# Charge and shape at a helical site on an aldolase

A protein surface that mixes charged and nonpolar side chains poses a double problem: a binder must cover the nonpolar parts closely without stranding a charge away from water or a partner. Here an antibody Fv meets such a surface, a largely helical site on ketohydroxyglutarate aldolase from Methylobacterium. Every structure is a prediction, and every binding outcome is inferred from those structures without measurement.

Target: MSEVQVSVSIPDSDRFESTVQAASAIGLKVQDKLDILGVATGSISRSALGKLRDVPGVDSVEVQREVGIPARVR

Starting Fv: VH: QVQLVQSGAEVKKPGSSVKVSCKASGGNSTIYNISWVRQAPGQGLEWMGGIDLEDDTTNYAQKFQGRVTITADESTSTAYMELSSLRSEDTAVYYCARGPGHLPVALAIWGQGTMVTVSS VL: DIQMTQSPSTLSASVGDRVTITCRASRDVNLLLAWYQQKPGKAPKLLIYLASFLGSGVPSRFSGSGSGTEFTLTISSLQPDDFATYYCQQSAPGEPWTFGGGTKVEIK

Here is the predicted structure of the unmutated complex.
Amino acid sequence: MSEVQVSVSIPDSDRFESTVQAASAIGLKVQDKLDILGVATGSISRSALGKLRDVPGVDSVEVQREVGIPARVR
Amino acid sequence: QVQLVQSGAEVKKPGSSVKVSCKASGGNSTIYNISWVRQAPGQGLEWMGGIDLEDDTTNYAQKFQGRVTITADESTSTAYMELSSLRSEDTAVYYCARGPGHLPVALAIWGQGTMVTVSS
Amino acid sequence: DIQMTQSPSTLSASVGDRVTITCRASRDVNLLLAWYQQKPGKAPKLLIYLASFLGSGVPSRFSGSGSGTEFTLTISSLQPDDFATYYCQQSAPGEPWTFGGGTKVEIK
Repeated sequence: MSEVQVSVSIPDSDRFESTVQAASAIGLKVQDKLDILGVATGSISRSALGKLRDVPGVDSVEVQREVGIPARVR
Repeated sequence: QVQLVQSGAEVKKPGSSVKVSCKASGGNSTIYNISWVRQAPGQGLEWMGGIDLEDDTTNYAQKFQGRVTITADESTSTAYMELSSLRSEDTAVYYCARGPGHLPVALAIWGQGTMVTVSS
Repeated sequence: DIQMTQSPSTLSASVGDRVTITCRASRDVNLLLAWYQQKPGKAPKLLIYLASFLGSGVPSRFSGSGSGTEFTLTISSLQPDDFATYYCQQSAPGEPWTFGGGTKVEIK
């Protein structure tokens, strides 16, 4: 089971908190709430991405890529 | 616009099984999730169970555990509910229903219902 | 299982009245509550989901509120078309879904 990091666009400021709460209720593990930007970030199961996109108030969901950069030895 | 079309009414004897089909057609006929809900004459709504095809899970109400089996065939956009060991109390209208889009939180699209009558 | 208790079981009101129906969950269901309208001989119709979001085509006189264990459906100005039975339903993850017992709204 894989989880992905996401950025969730919620442009309606009047509904930001309720939309984040709805997203959390369907499995988004919220990390940051950037209400001035209309964005919430967090992690969610890959299988739930389609569900998150359908939450009312969510404009878009962008999957953050985890880029594995090899550890540098100093 | 999507529609859920259920198989026709059935008359069954106690102790037998019934299998009701639910086919999604028109519009976006993808079944992301399907629930089965029954309603005995003059009674309220009773959730029996559901299947979520995106995470490949099935969940049943405790009352029906062991008697109900819910399955789906994605290639035909059809879900099925089989209820075994029927008794007269199982006489009801059986509905299939799908959530709003992918959301497994509510039932936005309902089939027309299938009357199942169990009588000796 | 999570038990859902609706009140009142029957309600009589006049056209134009504000109508309030309540639903209580035996455990915290977060925002995972829906409301349905059902008329005799018909399948239920989704009114509200995620506690407060209107279903498609639902008139704005319907509204939902609440979270956790207490929820309310409000009809701001009752219309003749609103004579029906109303059900709440929780969808908490990992739990069997459950409906409330229903509230029959009768127009005086």

The prefixes H: and L: mark the heavy and light chains, each numbered sequentially, and unprefixed residues belong to the target. Each candidate is built from and compared with the reference, the best design so far.

Initially, H:Asp52 and H:Asp55 form salt bridges with Lys51, while CDR-H3 covers Gly50, Lys51, Asp54 and Val55. The light chain meets Arg15, Gln21, Ala25 and Pro56.

## The loops around Lys51

H:Asp55Ser/L:Leu31Phe, in CDR-H2 and CDR-L1, is predicted to impair binding severely. Serine gives up the salt bridge to Lys51 and finds no lasting partner, while phenylalanine lies against Gln21 as leucine does. Lost charge pairing is a plausible cause, but the two replacements cannot be judged separately.

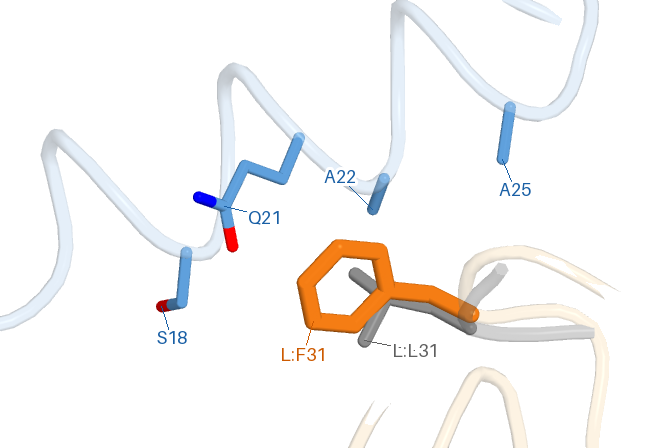
L:Leu31Phe beside target Ser18, Gln21, Ala22 and Ala25, with the old side chain gray, the new one orange and target residues blue, as in all close-ups. In every panel, a dashed line is a polar contact in that particular model; the text follows the consensus of the predictions, so the two can differ.

H:Leu103Tyr, in CDR-H3, is expected to hurt badly. Leucine nestles against Val55 and the charged residues Lys51 and Asp54, whereas the tyrosine candidate cannot be placed reliably on the target. A large, flat ring may fit this space poorly.

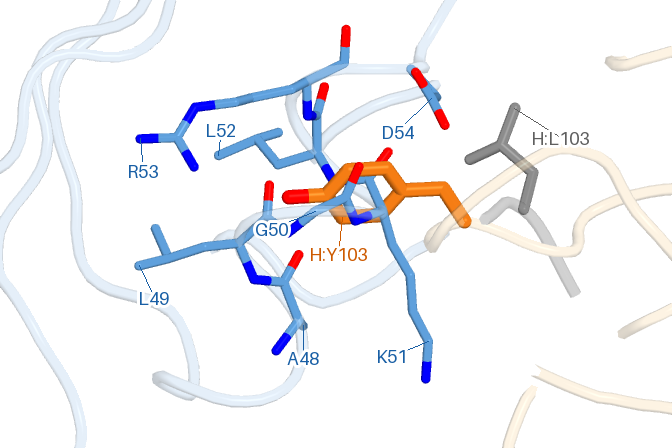
H:Leu103Tyr laid onto the earlier design's pose, with target residues Ala48 through Asp54.

In the same loop, H:Gly101Ala is predicted to be damaging. Both residues only graze Asp54, so the contacts offer no explanation. Glycine may permit a backbone shape that alanine disfavors.

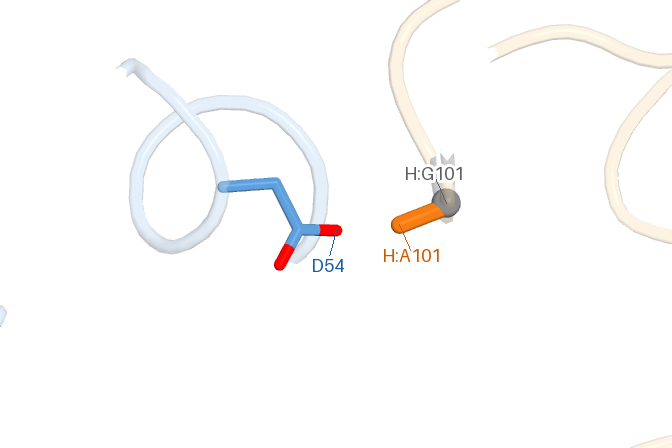
H:Gly101Ala near target Asp54.

A large loss of binding is predicted for H:Glu54Leu/L:Leu32Glu, in CDR-H2 and CDR-L1. In the reference, the glutamate brushes Ser47 and Lys51, and the leucine rests on Ala25. The candidate has no dependable bound arrangement. Removing an acid near lysine could be costly, as could pressing one against alanine.

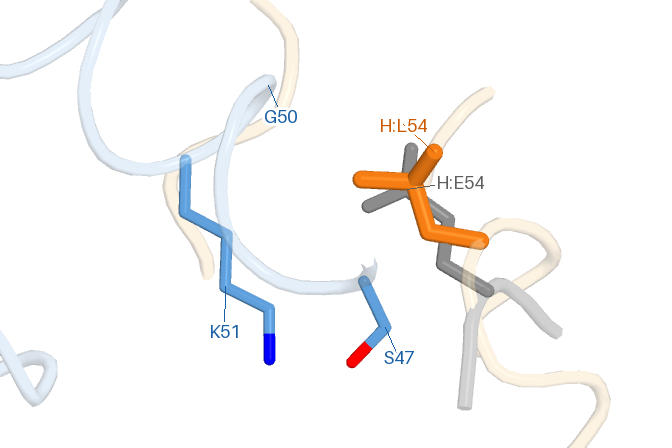
H:Glu54Leu with target Ser47, Gly50 and Lys51.

H:Glu54Asp is predicted to improve binding. Where glutamate makes only glancing contact, aspartate forms a salt bridge with Lys51. The charge is unchanged, so the gain probably comes from a shorter, less flexible side chain positioning it better. This candidate becomes the reference.

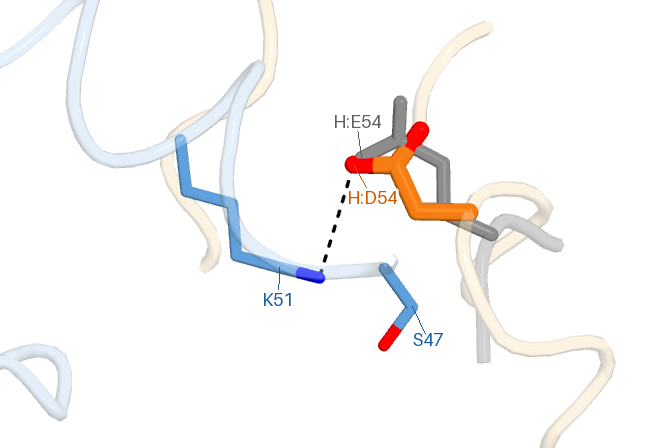
H:Glu54Asp with target Ser47 and Lys51.

H:Leu103Ile is expected to hurt greatly. Isoleucine keeps Asp54 and Val55 but loses Lys51, and the salt bridge from H:Asp54 also disappears. These isomers are similarly hydrophobic, which points to shape: branching nearer the backbone may remove the support that holds the lysine by its acidic partner.

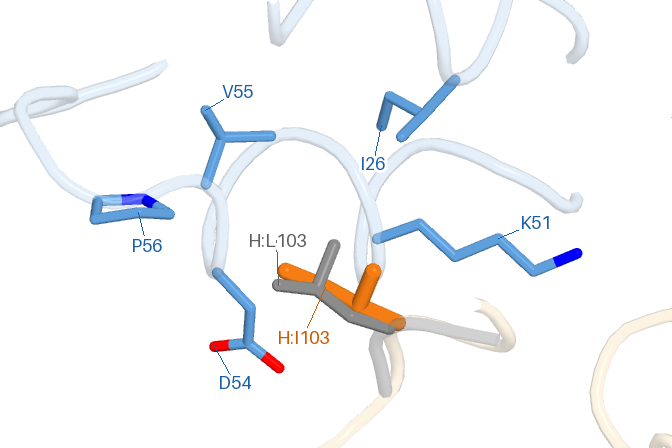
H:Leu103Ile among target Ile26, Lys51, Asp54, Val55 and Pro56.

## The rim near Ile26

H:Thr58Ile/H:Val105Thr is predicted to be advantageous. Position 58, in CDR-H2, makes no persistent target contact with either residue, and position 105, in CDR-H3, skims Ile26 before and after. The contacts do not explain the gain, and neither replacement can claim it alone. Both enter the reference.

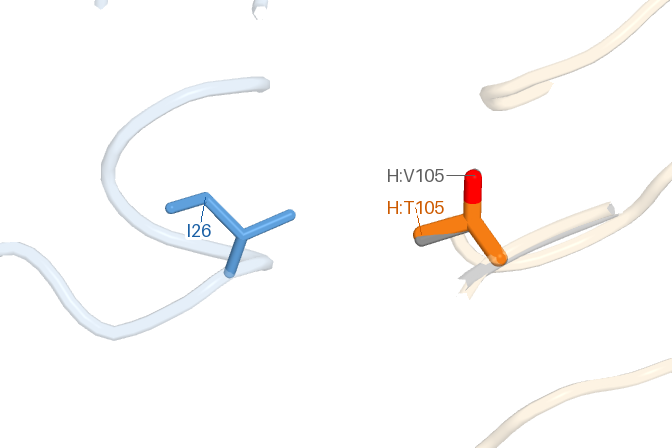
H:Val105Thr beside target Ile26.

L:Pro93Lys, in CDR-L3, is predicted to leave binding about unchanged. Proline has no regular partner on the target; lysine just reaches Ala25, Ile26 and Gly27, and L:Leu31 gains contact with Ala25. None of these offers the lysine an opposite charge, which may be why the added contact brings little. The replacement is not kept.

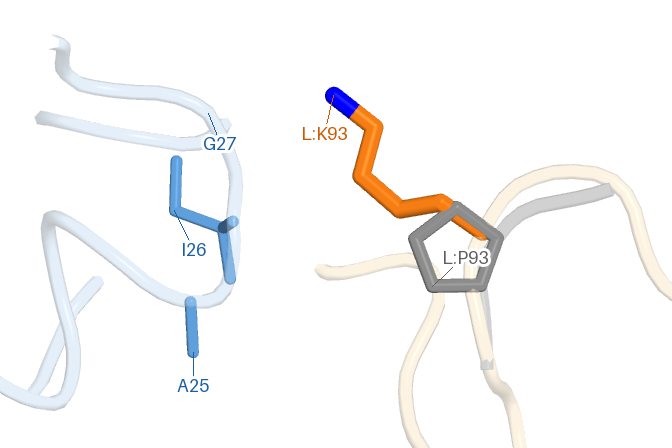
L:Pro93Lys near target Ala25, Ile26 and Gly27.

## Along Asp54, Val55 and Pro56

The framework replacement L:Tyr49Trp is predicted to be highly damaging. Both rings lie against Pro56, in a loop of the target. Aromatic faces generally suit proline, and the contacts do not account for the loss, though the larger indole may crowd its surroundings.

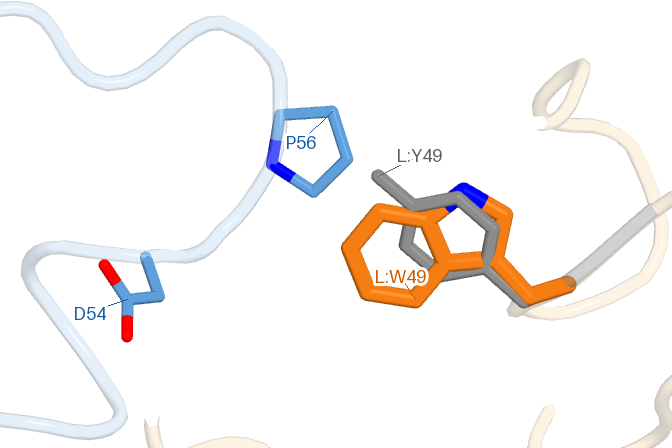
L:Tyr49Trp with target Asp54 and Pro56.

On the present reference, H:Leu103Tyr is again predicted to impair binding severely. This time tyrosine can be placed: it keeps Asp54 and Val55 and reaches Ile26 and Pro56, but leaves Lys51. H:Asp54 loses its salt bridge to that lysine, while H:Asp55 gains one and L:Leu50 meets Ala22. As with isoleucine, the arrangement around Lys51 seems disturbed, and the new contacts do not compensate.

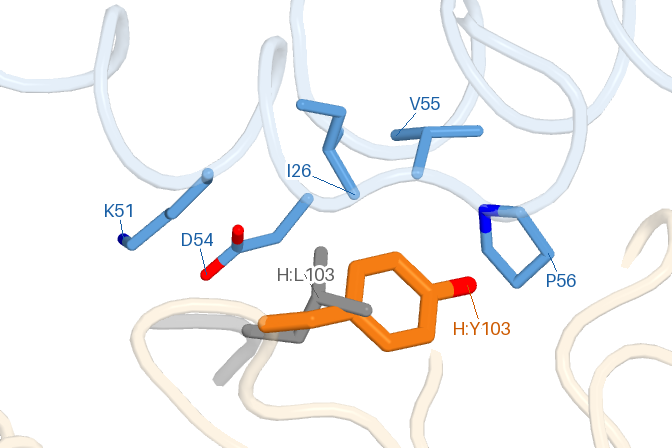
H:Leu103Tyr among target Ile26, Lys51, Asp54, Val55 and Pro56.

H:Pro100Ala, in CDR-H3, is expected to hurt substantially. Proline has only a faint contact with Asp54, and alanine makes none that lasts. So small a loss hardly explains the result; proline's ring may instead hold the loop in its binding shape.

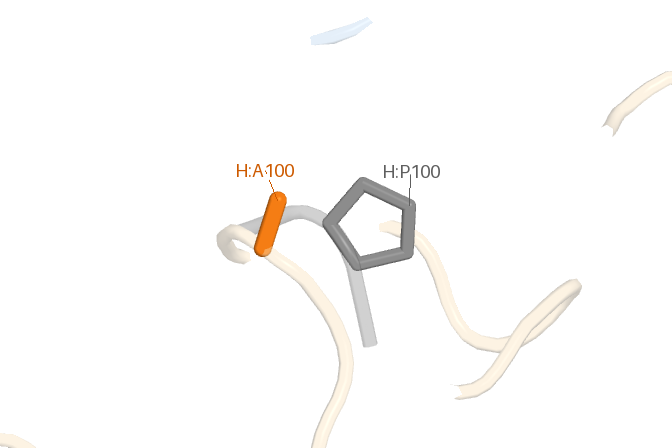
H:Pro100Ala, with no target residue close enough to draw.

L:Phe53Leu, in CDR-L2, is predicted to impair binding. In the reference, phenylalanine spans Ala22 and Pro56. Leucine retains only Pro56, and neighboring L:Leu50 loses its own contact with that proline. A shorter side chain may cover this nonpolar patch less well.

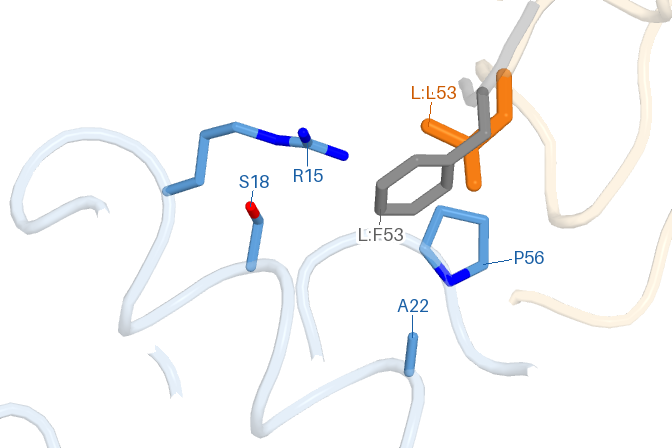
L:Phe53Leu with target Arg15, Ser18, Ala22 and Pro56.

## CDR-H3 against the helix

H:Pro104Asn is expected to help, and it joins the reference. Proline sits against Lys51, whereas asparagine only brushes it, and L:Leu50 again parts from Pro56. These losses do not explain an improvement. Greater backbone freedom or a polar group beside the charged cluster may be responsible.

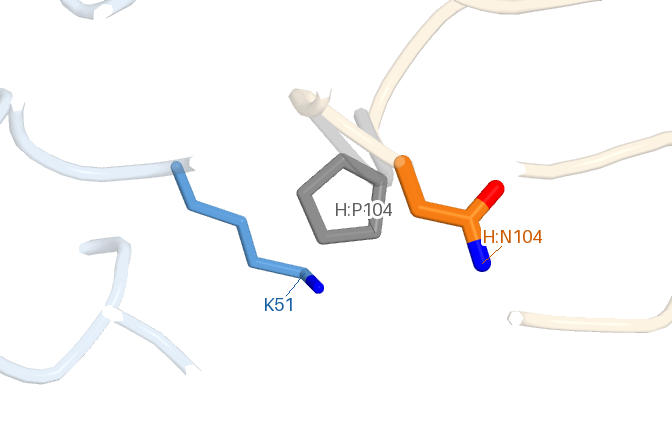
H:Pro104Asn beside target Lys51.

Binding is predicted to be greatly impaired by H:His102Leu/H:Leu103Trp. In the reference, histidine lies over Gly50, Lys51 and Asp54, with a backbone hydrogen bond to Asp54, and leucine fits against Lys51, Asp54 and Val55. The candidate's position on the target is uncertain. Tryptophan's bulk could be enough to cause this, so the effect of replacing histidine remains unknown.

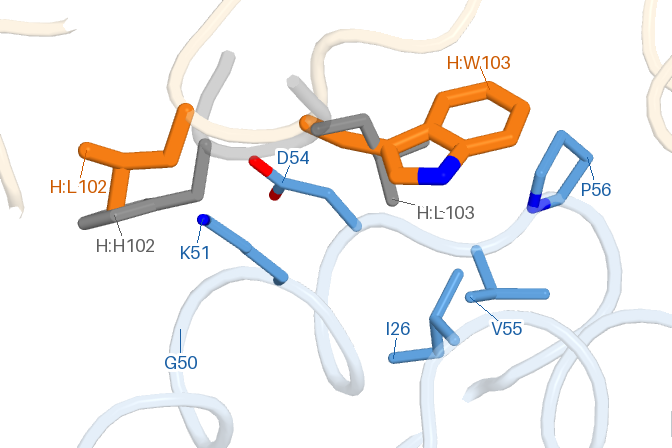
H:His102Leu/H:Leu103Trp with target Ile26, Gly50, Lys51, Asp54, Val55 and Pro56.

## The light chain at Pro56

L:Tyr49Ser is predicted to be damaging. Tyrosine's ring covers Pro56, while the small serine keeps no hold on the target. Together with the larger predicted loss for tryptophan, this suggests a position that needs a ring of limited size.

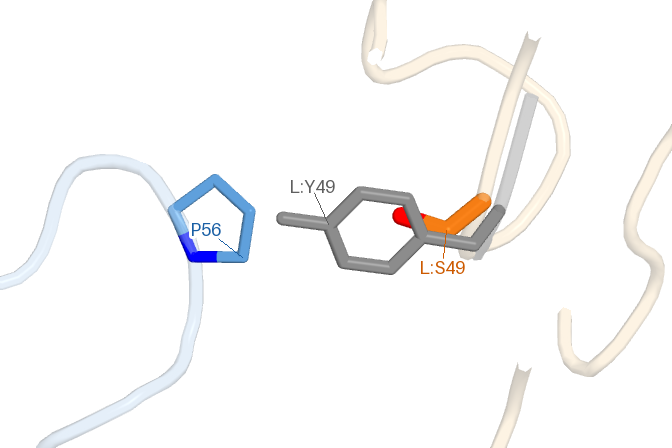
L:Tyr49Ser beside target Pro56.

L:Phe53Met is predicted to be tolerated, with little change, and the reference stands. Like leucine, methionine keeps Pro56 and loses Ala22, so the Ala22 contact seems dispensable. Its longer, flexible chain may adapt to the patch better than branched leucine does.

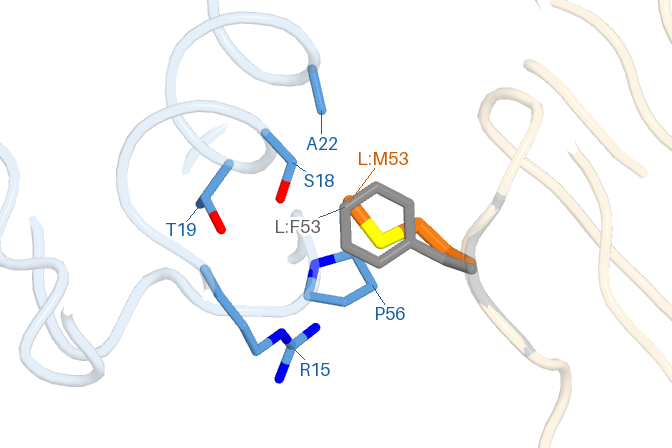
L:Phe53Met with target Arg15, Ser18, Thr19, Ala22 and Pro56.

## The assembled interface

The best design carries H:Glu54Asp/H:Thr58Ile/H:Pro104Asn/H:Val105Thr and the original light chain. It is predicted to bind far better than the starting Fv, and its interface is modelled with confidence.

Final Fv: VH: QVQLVQSGAEVKKPGSSVKVSCKASGGNSTIYNISWVRQAPGQGLEWMGGIDLDDDTINYAQKFQGRVTITADESTSTAYMELSSLRSEDTAVYYCARGPGHLNTALAIWGQGTMVTVSS VL: DIQMTQSPSTLSASVGDRVTITCRASRDVNLLLAWYQQKPGKAPKLLIYLASFLGSGVPSRFSGSGSGTEFTLTISSLQPDDFATYYCQQSAPGEPWTFGGGTKVEIK

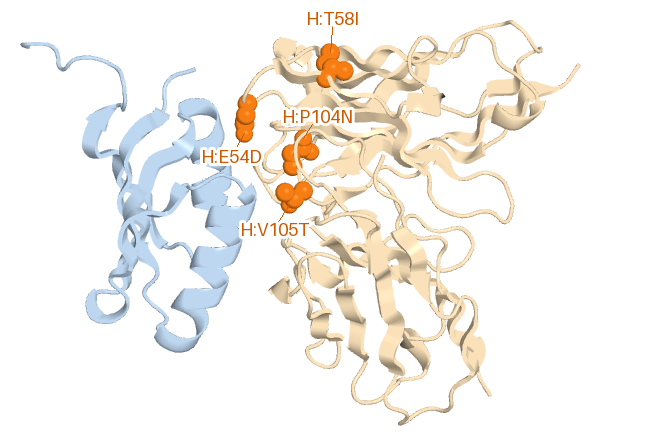
The final complex, with the target pale blue, the binder pale orange and side chains that differ from the start as orange spheres.

The predictions favor short acids around Lys51, supplied by H:Asp52 and H:Asp54. Beside them, H:His102 covers the helix and makes a backbone hydrogen bond to target Asp54, while H:Leu103 fits against Lys51, Asp54 and Val55. H:Pro100 and H:Gly101 are best retained, probably for loop shape, and asparagine is preferred to proline at heavy position 104. H:Ile58 and H:Thr105 are supported only as a pair.

On the light chain, the predictions favor L:Tyr49 and either phenylalanine or methionine at position 53 to cover Pro56. L:Leu31 meets Gln21, and L:Asn30 and L:Leu32 meet Ala25, though none is varied alone.

They argue against isoleucine or large aromatics at heavy position 103, tryptophan or serine at light position 49, and leucine at light position 53. Overall, this site appears to reward well-placed charge and closely matched shape more than added bulk.